# Nanobody edits against an Lnb N-terminal periplasmic domain-containing protein

The target is an Lnb N-terminal periplasmic domain-containing protein from Pseudomonadota.

Target sequence: MALWRWPAAEPSNARDWLTEYARLPTVEWGEQGKVTLRNVRNFTYRTRDDYSPDWYDAEYDLNQAATVDVIASYWSGKSIAHLFLSFGFQDGRHLAISIETRRSRGQYFSTWRGFFNYYMLTYVVADERDLIGVRTDVRREQVYLYPVQIAAPTVRQLLLEYLRRIDQLSQRPEFYHTLSNNCTSNILRHAAAVSPAIRYHWRVLVSGYADRYVYDLGLLDNELPFEQLKQRSLIVRPPEAVIDADFSRQIRRVTA

Starting nanobody, numbered sequentially: QVQLVETGGGLVQAGGSLRLSCATSGFTSEIVAAGWYRQAPGKERELVASIISDVIIEYADSVKGRFTISRDNAKNTISLEMNSLKPDDTAVYYCNIMELENLNKGNWGQGTQVTVSS

Co-folded model of the target and the binder:
Amino acid sequence: MALWRWPAAEPSNARDWLTEYARLPTVEWGEQGKVTLRNVRNFTYRTRDDYSPDWYDAEYDLNQAATVDVIASYWSGKSIAHLFLSFGFQDGRHLAISIETRRSRGQYFSTWRGFFNYYMLTYVVADERDLIGVRTDVRREQVYLYPVQIAAPTVRQLLLEYLRRIDQLSQRPEFYHTLSNNCTSNILRHAAAVSPAIRYHWRVLVSGYADRYVYDLGLLDNELPFEQLKQRSLIVRPPEAVIDADFSRQIRRVTA
Amino acid sequence: QVQLVETGGGLVQAGGSLRLSCATSGFTSEIVAAGWYRQAPGKERELVASIISDVIIEYADSVKGRFTISRDNAKNTISLEMNSLKPDDTAVYYCNIMELENLNKGNWGQGTQVTVSS
């Protein structure tokens, strides 16, 4: 009989994690809407497998959270998008948060393995240069950036939902699950906390275009047909572009 | 109780082709995903191919471009078309499925032997 790693283990934050997942983000709650985030990831990638690890700590004022963008990344094969959010602050900073598998040494992502408690669920809290830049400039994925059309108080509530979840997972780890506990299911559960009409069903994930689903909810620039909006939302990087301190401005549309 | 019966294995020369089939029965809810594994003597069982809701198809790097997984919902079968076979593909091949209502259940069939001669 083969020794398979079927789901017999409890969730754990203590495994031989890949460097990209070696540090969990932590939240230190301050007064009057201030928070300190520890272990914000900001790796510098040269290739998929050659990178310089880096993390920083930063203080944010949640009252200054002003915008949120949906990032939709399509990798080779176009079978499913990875969705994550990027929160913009009045001081010009952005905080990207990707809900994904926490992988240990010897693991790589497999949608199938996500059915078997193979991965922990993790919220990767990172600089846009890391989370977006790796996908656009290194992995060469098709990446779309969609501004979400909601008021700043709602953006703050959504970010608070994310931070509370991050705090919870540091205490009580959970397994990733391909249909029920993944990037899309958690984004929509957070959205439901601020807009109760929103519901997750696993078929949203496999419809092929979860960004279309967000559009159908009326949350994007719905004055445009979706196909036109998607085309305009593609992040375009010139071949000579480099990932630098201006990255967050460069990836956002500017007036022609 | 889910039952899985793998067929289609055999002896084939390098460069040849085989089609494996997995007959499924006994499920009580929608089958949302299926996968093929293989195990060579003295090695760990490895995932070869998977298909989720006919949309998400993934392959191990060692078989990409040579193997094709497909699913026939009308016949409740999962197939693995194997082309350009190599001696390193020699193994017992197993299928598995995931039901919507019984996620995390891991039933195995008897498997089917594939032997690729050089």

All structures and binding changes described here are computed predictions, not measurements.

## 1. Ile56Thr + Ile97Arg + Leu103Thr

In the starting binder, the first parent, Ile56 of CDR2 rests on target Ile80 and Thr111. In CDR3, Ile97 grazes target Trp112, and Leu103 meets target Phe115 and His177. According to the structural model, the edits decrease binding. The variant has no reliable placement, possibly because three hydrophobic side chains become polar at once.

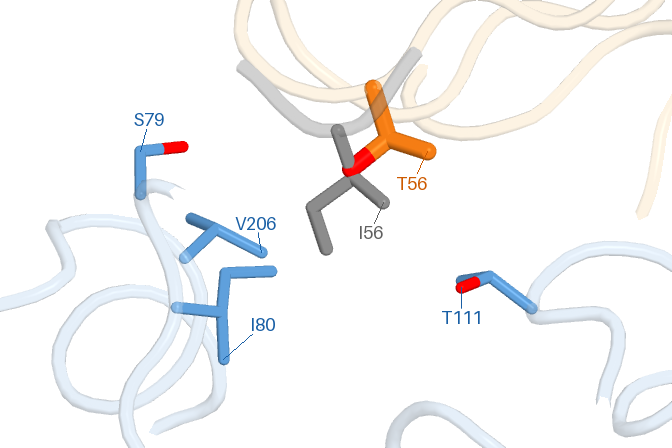
Ile56Thr near target Ile80 and Thr111, with the old side chain gray, the new one orange and target residues blue. These views use one predicted model apiece and draw its polar contacts as dashes; the text counts only contacts that most of the models share.

## 2. Glu58Arg + Gly106Leu

Glu58 of CDR2 contacts target Ser110 and Thr111, hydrogen bonding to the threonine's side chain and backbone. Gly106 of CDR3 only brushes target Trp6. The expected effect on affinity is strongly detrimental. No dependable pose emerges. Arginine cannot accept hydrogen bonds as a carboxylate does, which may account for the loss, although neither edit is isolated.

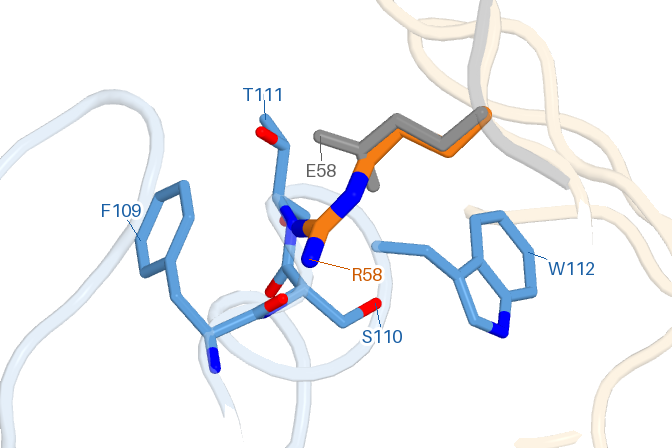
Glu58Arg beside target Ser110, Thr111 and Trp112, overlaid on the parent's pose.

## 3. Val32Ile + Gly35Trp

In CDR1, Val32 sits against target Phe115, Leu179 and Trp202, while Gly35 makes marginal contact with target Trp112. Applied to this binder, the pair is predicted to be highly detrimental to binding. The binding geometry becomes uncertain. Both edits add bulk, and an indole in place of glycine could crowd the space beside target Trp112.

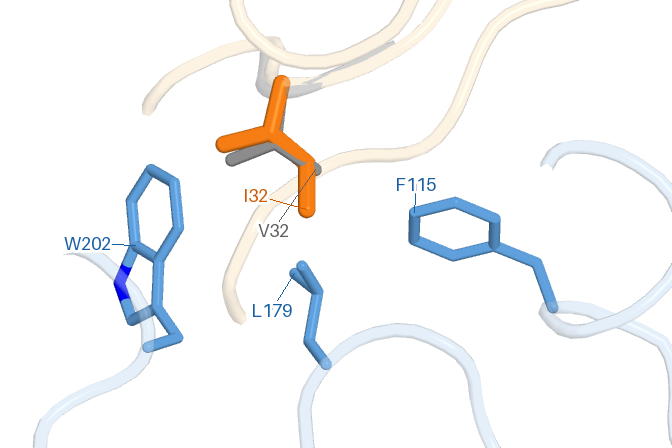
Val32Ile among target Phe115, Leu179 and Trp202, overlaid on the parent's pose.

## 4. Val55Leu + Glu58Asp + Asn96Ser

Val55 of CDR2 lightly touches target Ser79 and Val206, Glu58 hydrogen bonds to target Thr111, and Asn96 of CDR3 lies against target Trp112. The edits leave the nanobody a much weaker predicted binder, without a trustworthy pose. Aspartate keeps the charge but is one carbon shorter, so it may fall short of target Thr111. The other edits could also contribute.

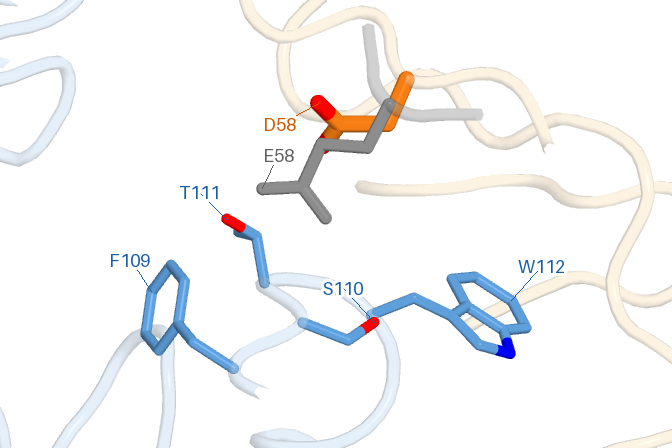
Glu58Asp near target Ser110, Thr111 and Trp112.

## 5. Ser50Asn

Ser50 of CDR2 lies against target Trp112. According to the structural model, Ser50Asn greatly decreases binding. This edit alone is enough to make the pose unreliable. An amide may be poorly accommodated beside the indole, but the contacts do not establish why.

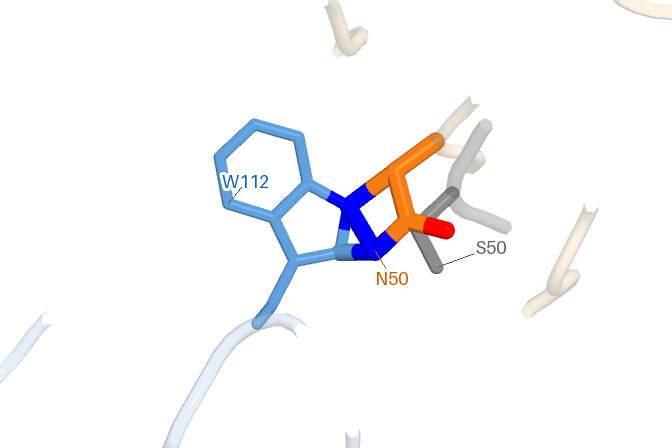
Ser50Asn beside target Trp112.

## 6. Val32Ala + Ala34Arg

Val32 contacts the hydrophobic group of target Phe115, Leu179 and Trp202, and Ala34, also in CDR1, skims target Trp112. The computed effect on affinity is severely detrimental. The variant cannot be placed with confidence. Alanine offers less packing surface and arginine introduces a long, charged side chain, so either could be responsible.

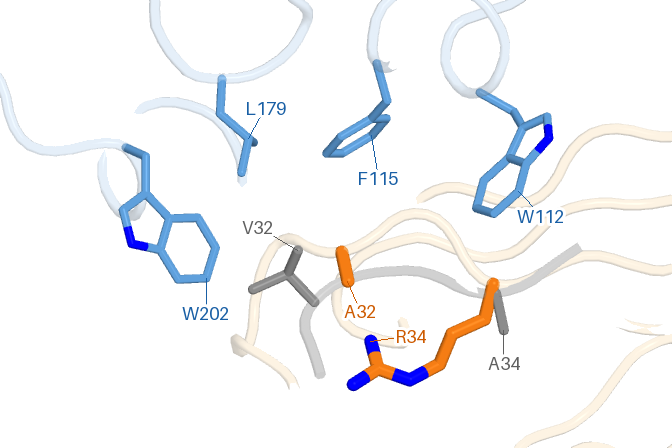
Val32Ala + Ala34Arg near target Trp112, Phe115, Leu179 and Trp202, overlaid on the parent's pose.

## 7. Asn96Val

Asn96 presents a polar side chain to target Trp112. Applied to this binder, Asn96Val is predicted to be beneficial for binding, and the variant becomes the parent. Val96 keeps the contact, and binder Glu58 gains a hydrogen bond to the backbone of target Trp112. A compact nonpolar group probably suits the indole better than an amide, which is costly to strip of water.

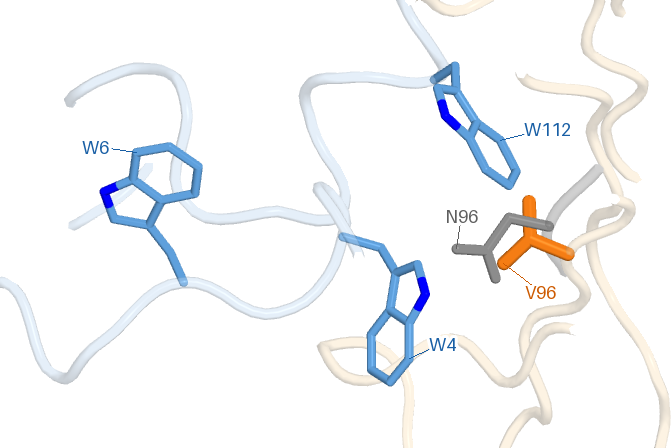
Asn96Val with target Trp4, Trp6 and Trp112.

## 8. Ser53Leu + Leu100Ala + Gly106Met

Ser53 of CDR2 contacts target Trp202 and Val206, Leu100 of CDR3 rests on target Trp202, and Gly106 grazes target Trp4 and Phe116. The edits leave the nanobody a stronger predicted binder, and all three carry forward.

Leu53 keeps the serine's contacts and adds target Leu179 and Leu205, while Ala100 still reaches target Trp202. Met106 lies against target Trp4, Trp112 and Phe116 and forms a backbone-to-backbone hydrogen bond with that Trp4. Fuller coverage of two hydrophobic patches is a plausible explanation, though the individual contributions are unresolved.

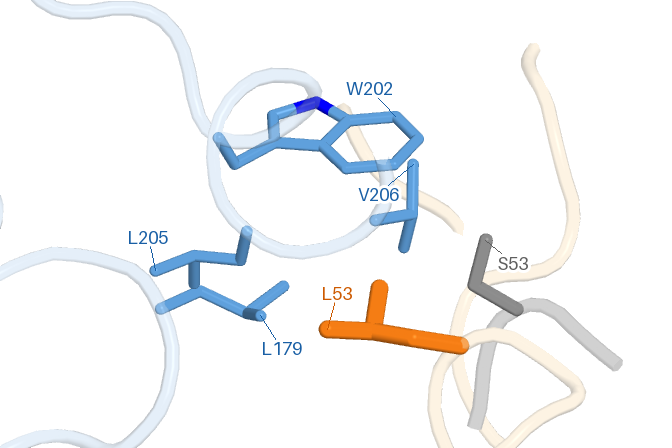
Ser53Leu among target Leu179, Trp202, Leu205 and Val206.

## 9. Met98Val + Met106Leu

Met98 of CDR3 contacts target Trp112, Phe115 and Phe116, and Met106 spans target Trp4, Trp112 and Phe116. According to the structural model, the pair increases binding, making this variant the parent.

Val98 retains both phenylalanines, and Leu106 retains target Trp112 and Phe116 but releases target Trp4. Binder Ile56 gains target Val206, while binder Leu103 gains target Trp202 and a backbone hydrogen bond to target His177. Binder Glu30, Leu53 and Glu58 lose packing with target Trp202, Leu205 and Ser110, respectively. Branched side chains are less flexible than methionine and may settle against the aromatic rings at lower entropic cost.

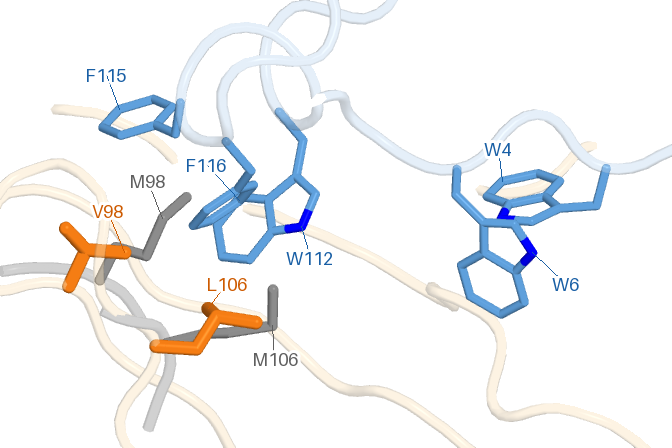
Met98Val + Met106Leu near target Trp112, Phe115 and Phe116.

## 10. Ser50Trp + Leu103Tyr

Ser50 touches target Trp112, while Leu103 contacts target His177 and Trp202 and hydrogen bonds to the histidine through its backbone. The predicted effect on affinity is strongly detrimental.

Trp50 still meets target Trp112. Tyr103 contacts target His177 and Ser180, but loses the hydrogen bond and target Trp202. Binder Leu53 regains target Leu205, yet binder Val55 and Ile56 leave target Val206, and binder Asn104 loses its hydrogen bond to the backbone of target Phe115. The two large rings may shift the binder out of its close fit.

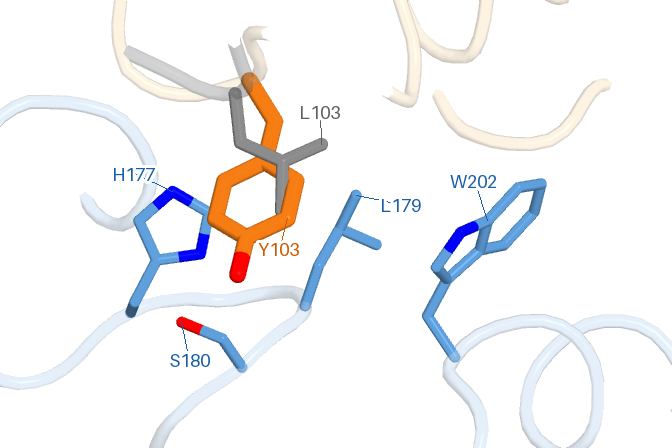
Leu103Tyr near target His177, Leu179, Ser180 and Trp202.

## 11. Ser50Phe + Glu58Asn + Leu106Glu

Ser50 contacts target Trp112, Glu58 hydrogen bonds to target Thr111, and Leu106 rests on target Trp112 and Phe116. Applied to this binder, the combination is predicted to be detrimental to binding.

Phe50 remains against target Trp112, but Asn58 makes no persistent contact, and binder Ile56 loses target Thr111. Glu106 forms a salt bridge with target Arg5 and keeps target Phe116 while giving up target Trp112. The new charge pair apparently cannot offset the lost hydrogen bonds and packing.

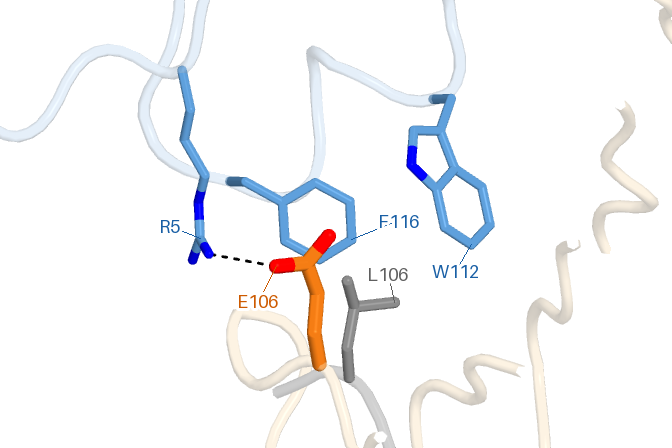
Leu106Glu with target Arg5, Trp112 and Phe116.

## 12. Ser50Ala + Leu53Arg

Ser50 adjoins target Trp112, and Leu53 nestles among target Leu179, Trp202 and Val206. The edits leave the nanobody a far weaker predicted binder, with no well-defined pose. Arginine brings positive charge to a hydrophobic patch near target Arg203, a likely mismatch, although loss of the serine hydroxyl may also matter.

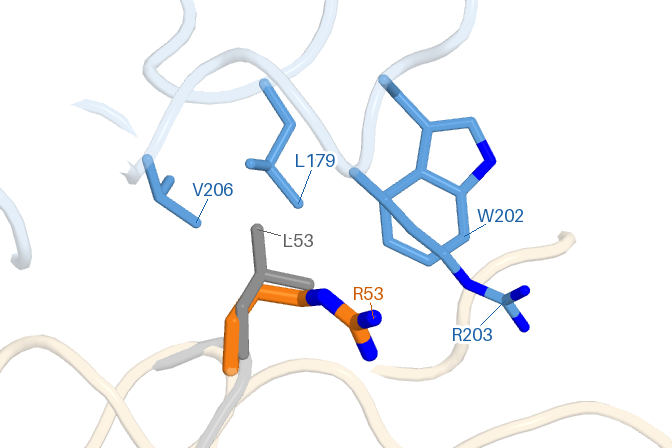
Leu53Arg near target Leu179, Trp202, Arg203 and Val206.

## 13. Ile52Thr

Ile52 of CDR2 lies against target Thr111, Trp112 and Phe115. According to the structural model, Ile52Thr decreases binding.

Thr52 keeps target Thr111 and Phe115 but no longer reaches target Trp112. Binder Val55 and Ile56 lose target Val206, and binder Leu103 exchanges target Trp202 for Leu179. Binder Glu58 regains target Ser110 and its hydrogen bond to the target Trp112 backbone. Threonine preserves the branching, so its smaller size and polarity are the likely liabilities.

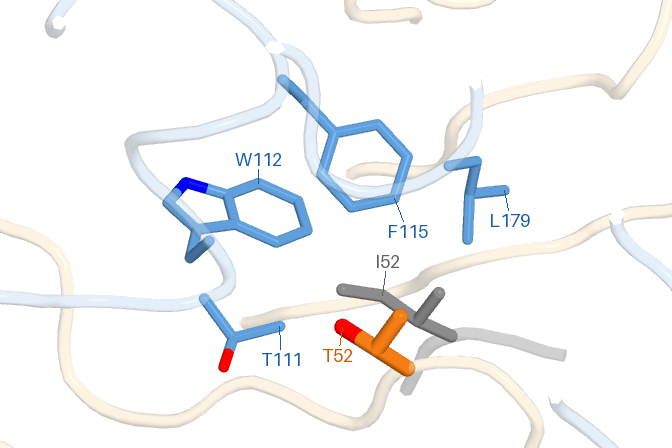
Ile52Thr among target Thr111, Trp112, Phe115 and Leu179.

## 14. Glu58Ser

Glu58 hydrogen bonds to both the side chain and backbone of target Thr111. The expected effect on affinity is strongly detrimental. Ser58 makes only glancing contact with the threonine, both hydrogen bonds disappear, and binder Leu103 loses target Trp202. This single edit suggests that the site needs glutamate's reach and hydrogen-bond acceptors, consistent with the losses in the arginine, aspartate and asparagine variants.

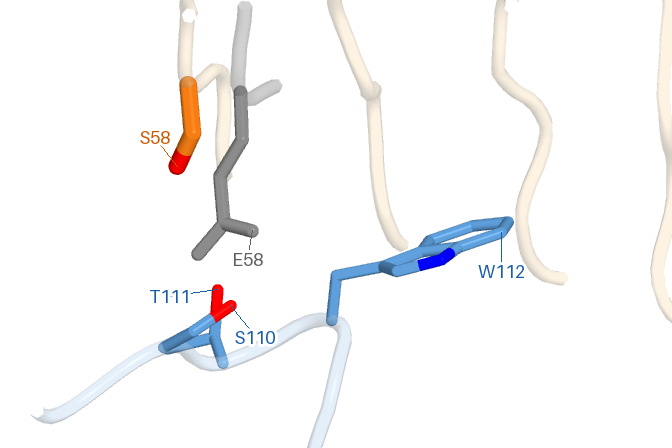
Glu58Ser beside target Ser110, Thr111 and Trp112.

## Final design and target preferences

The best design comes from step 9 and carries Ser53Leu + Asn96Val + Met98Val + Leu100Ala + Gly106Leu. Its interface is modelled with confidence, and its predicted binding is far better than that of the starting nanobody.

Final sequence: QVQLVETGGGLVQAGGSLRLSCATSGFTSEIVAAGWYRQAPGKERELVASIILDVIIEYADSVKGRFTISRDNAKNTISLEMNSLKPDDTAVYYCVIVEAENLNKLNWGQGTQVTVSS

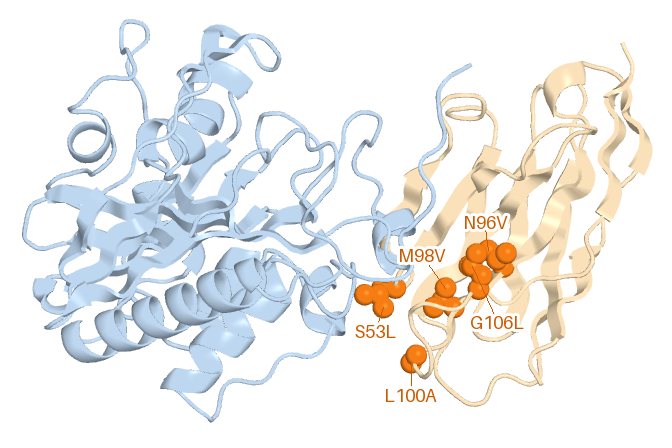
The final complex, with the target pale blue, the binder pale orange and side chains that differ from the start as orange spheres.

The predictions favor aliphatic side chains over the target's two hydrophobic patches. Binder Ile52, Val96, Val98 and Leu106 cover target Trp112, Phe115 and Phe116, supported by framework Tyr37 and Leu47. Binder Val32, Leu53, Val55, Ile56, Ala100 and Leu103 cover target Leu179, Trp202 and Val206. Single edits support Val96 and Ile52, whereas the other gains arise in combinations.

Among polar contacts, the predictions favor keeping binder Glu58 hydrogen bonded to target Thr111. The final model also joins binder Glu30 to target Arg203 by a salt bridge, and binder Tyr37, Leu103 and Asn104 to target Trp112, His177 and Phe115, respectively, by hydrogen bonds. Serine is best retained at binder position 50, since every variant replacing it fares worse, although only asparagine is tested alone.

The changes to avoid are shortening Glu58 or reversing its charge, and making position 52 polar. Evidence from combined edits also argues against charge at binder positions 34, 53 and 106, and against large rings at 35, 50 and 103.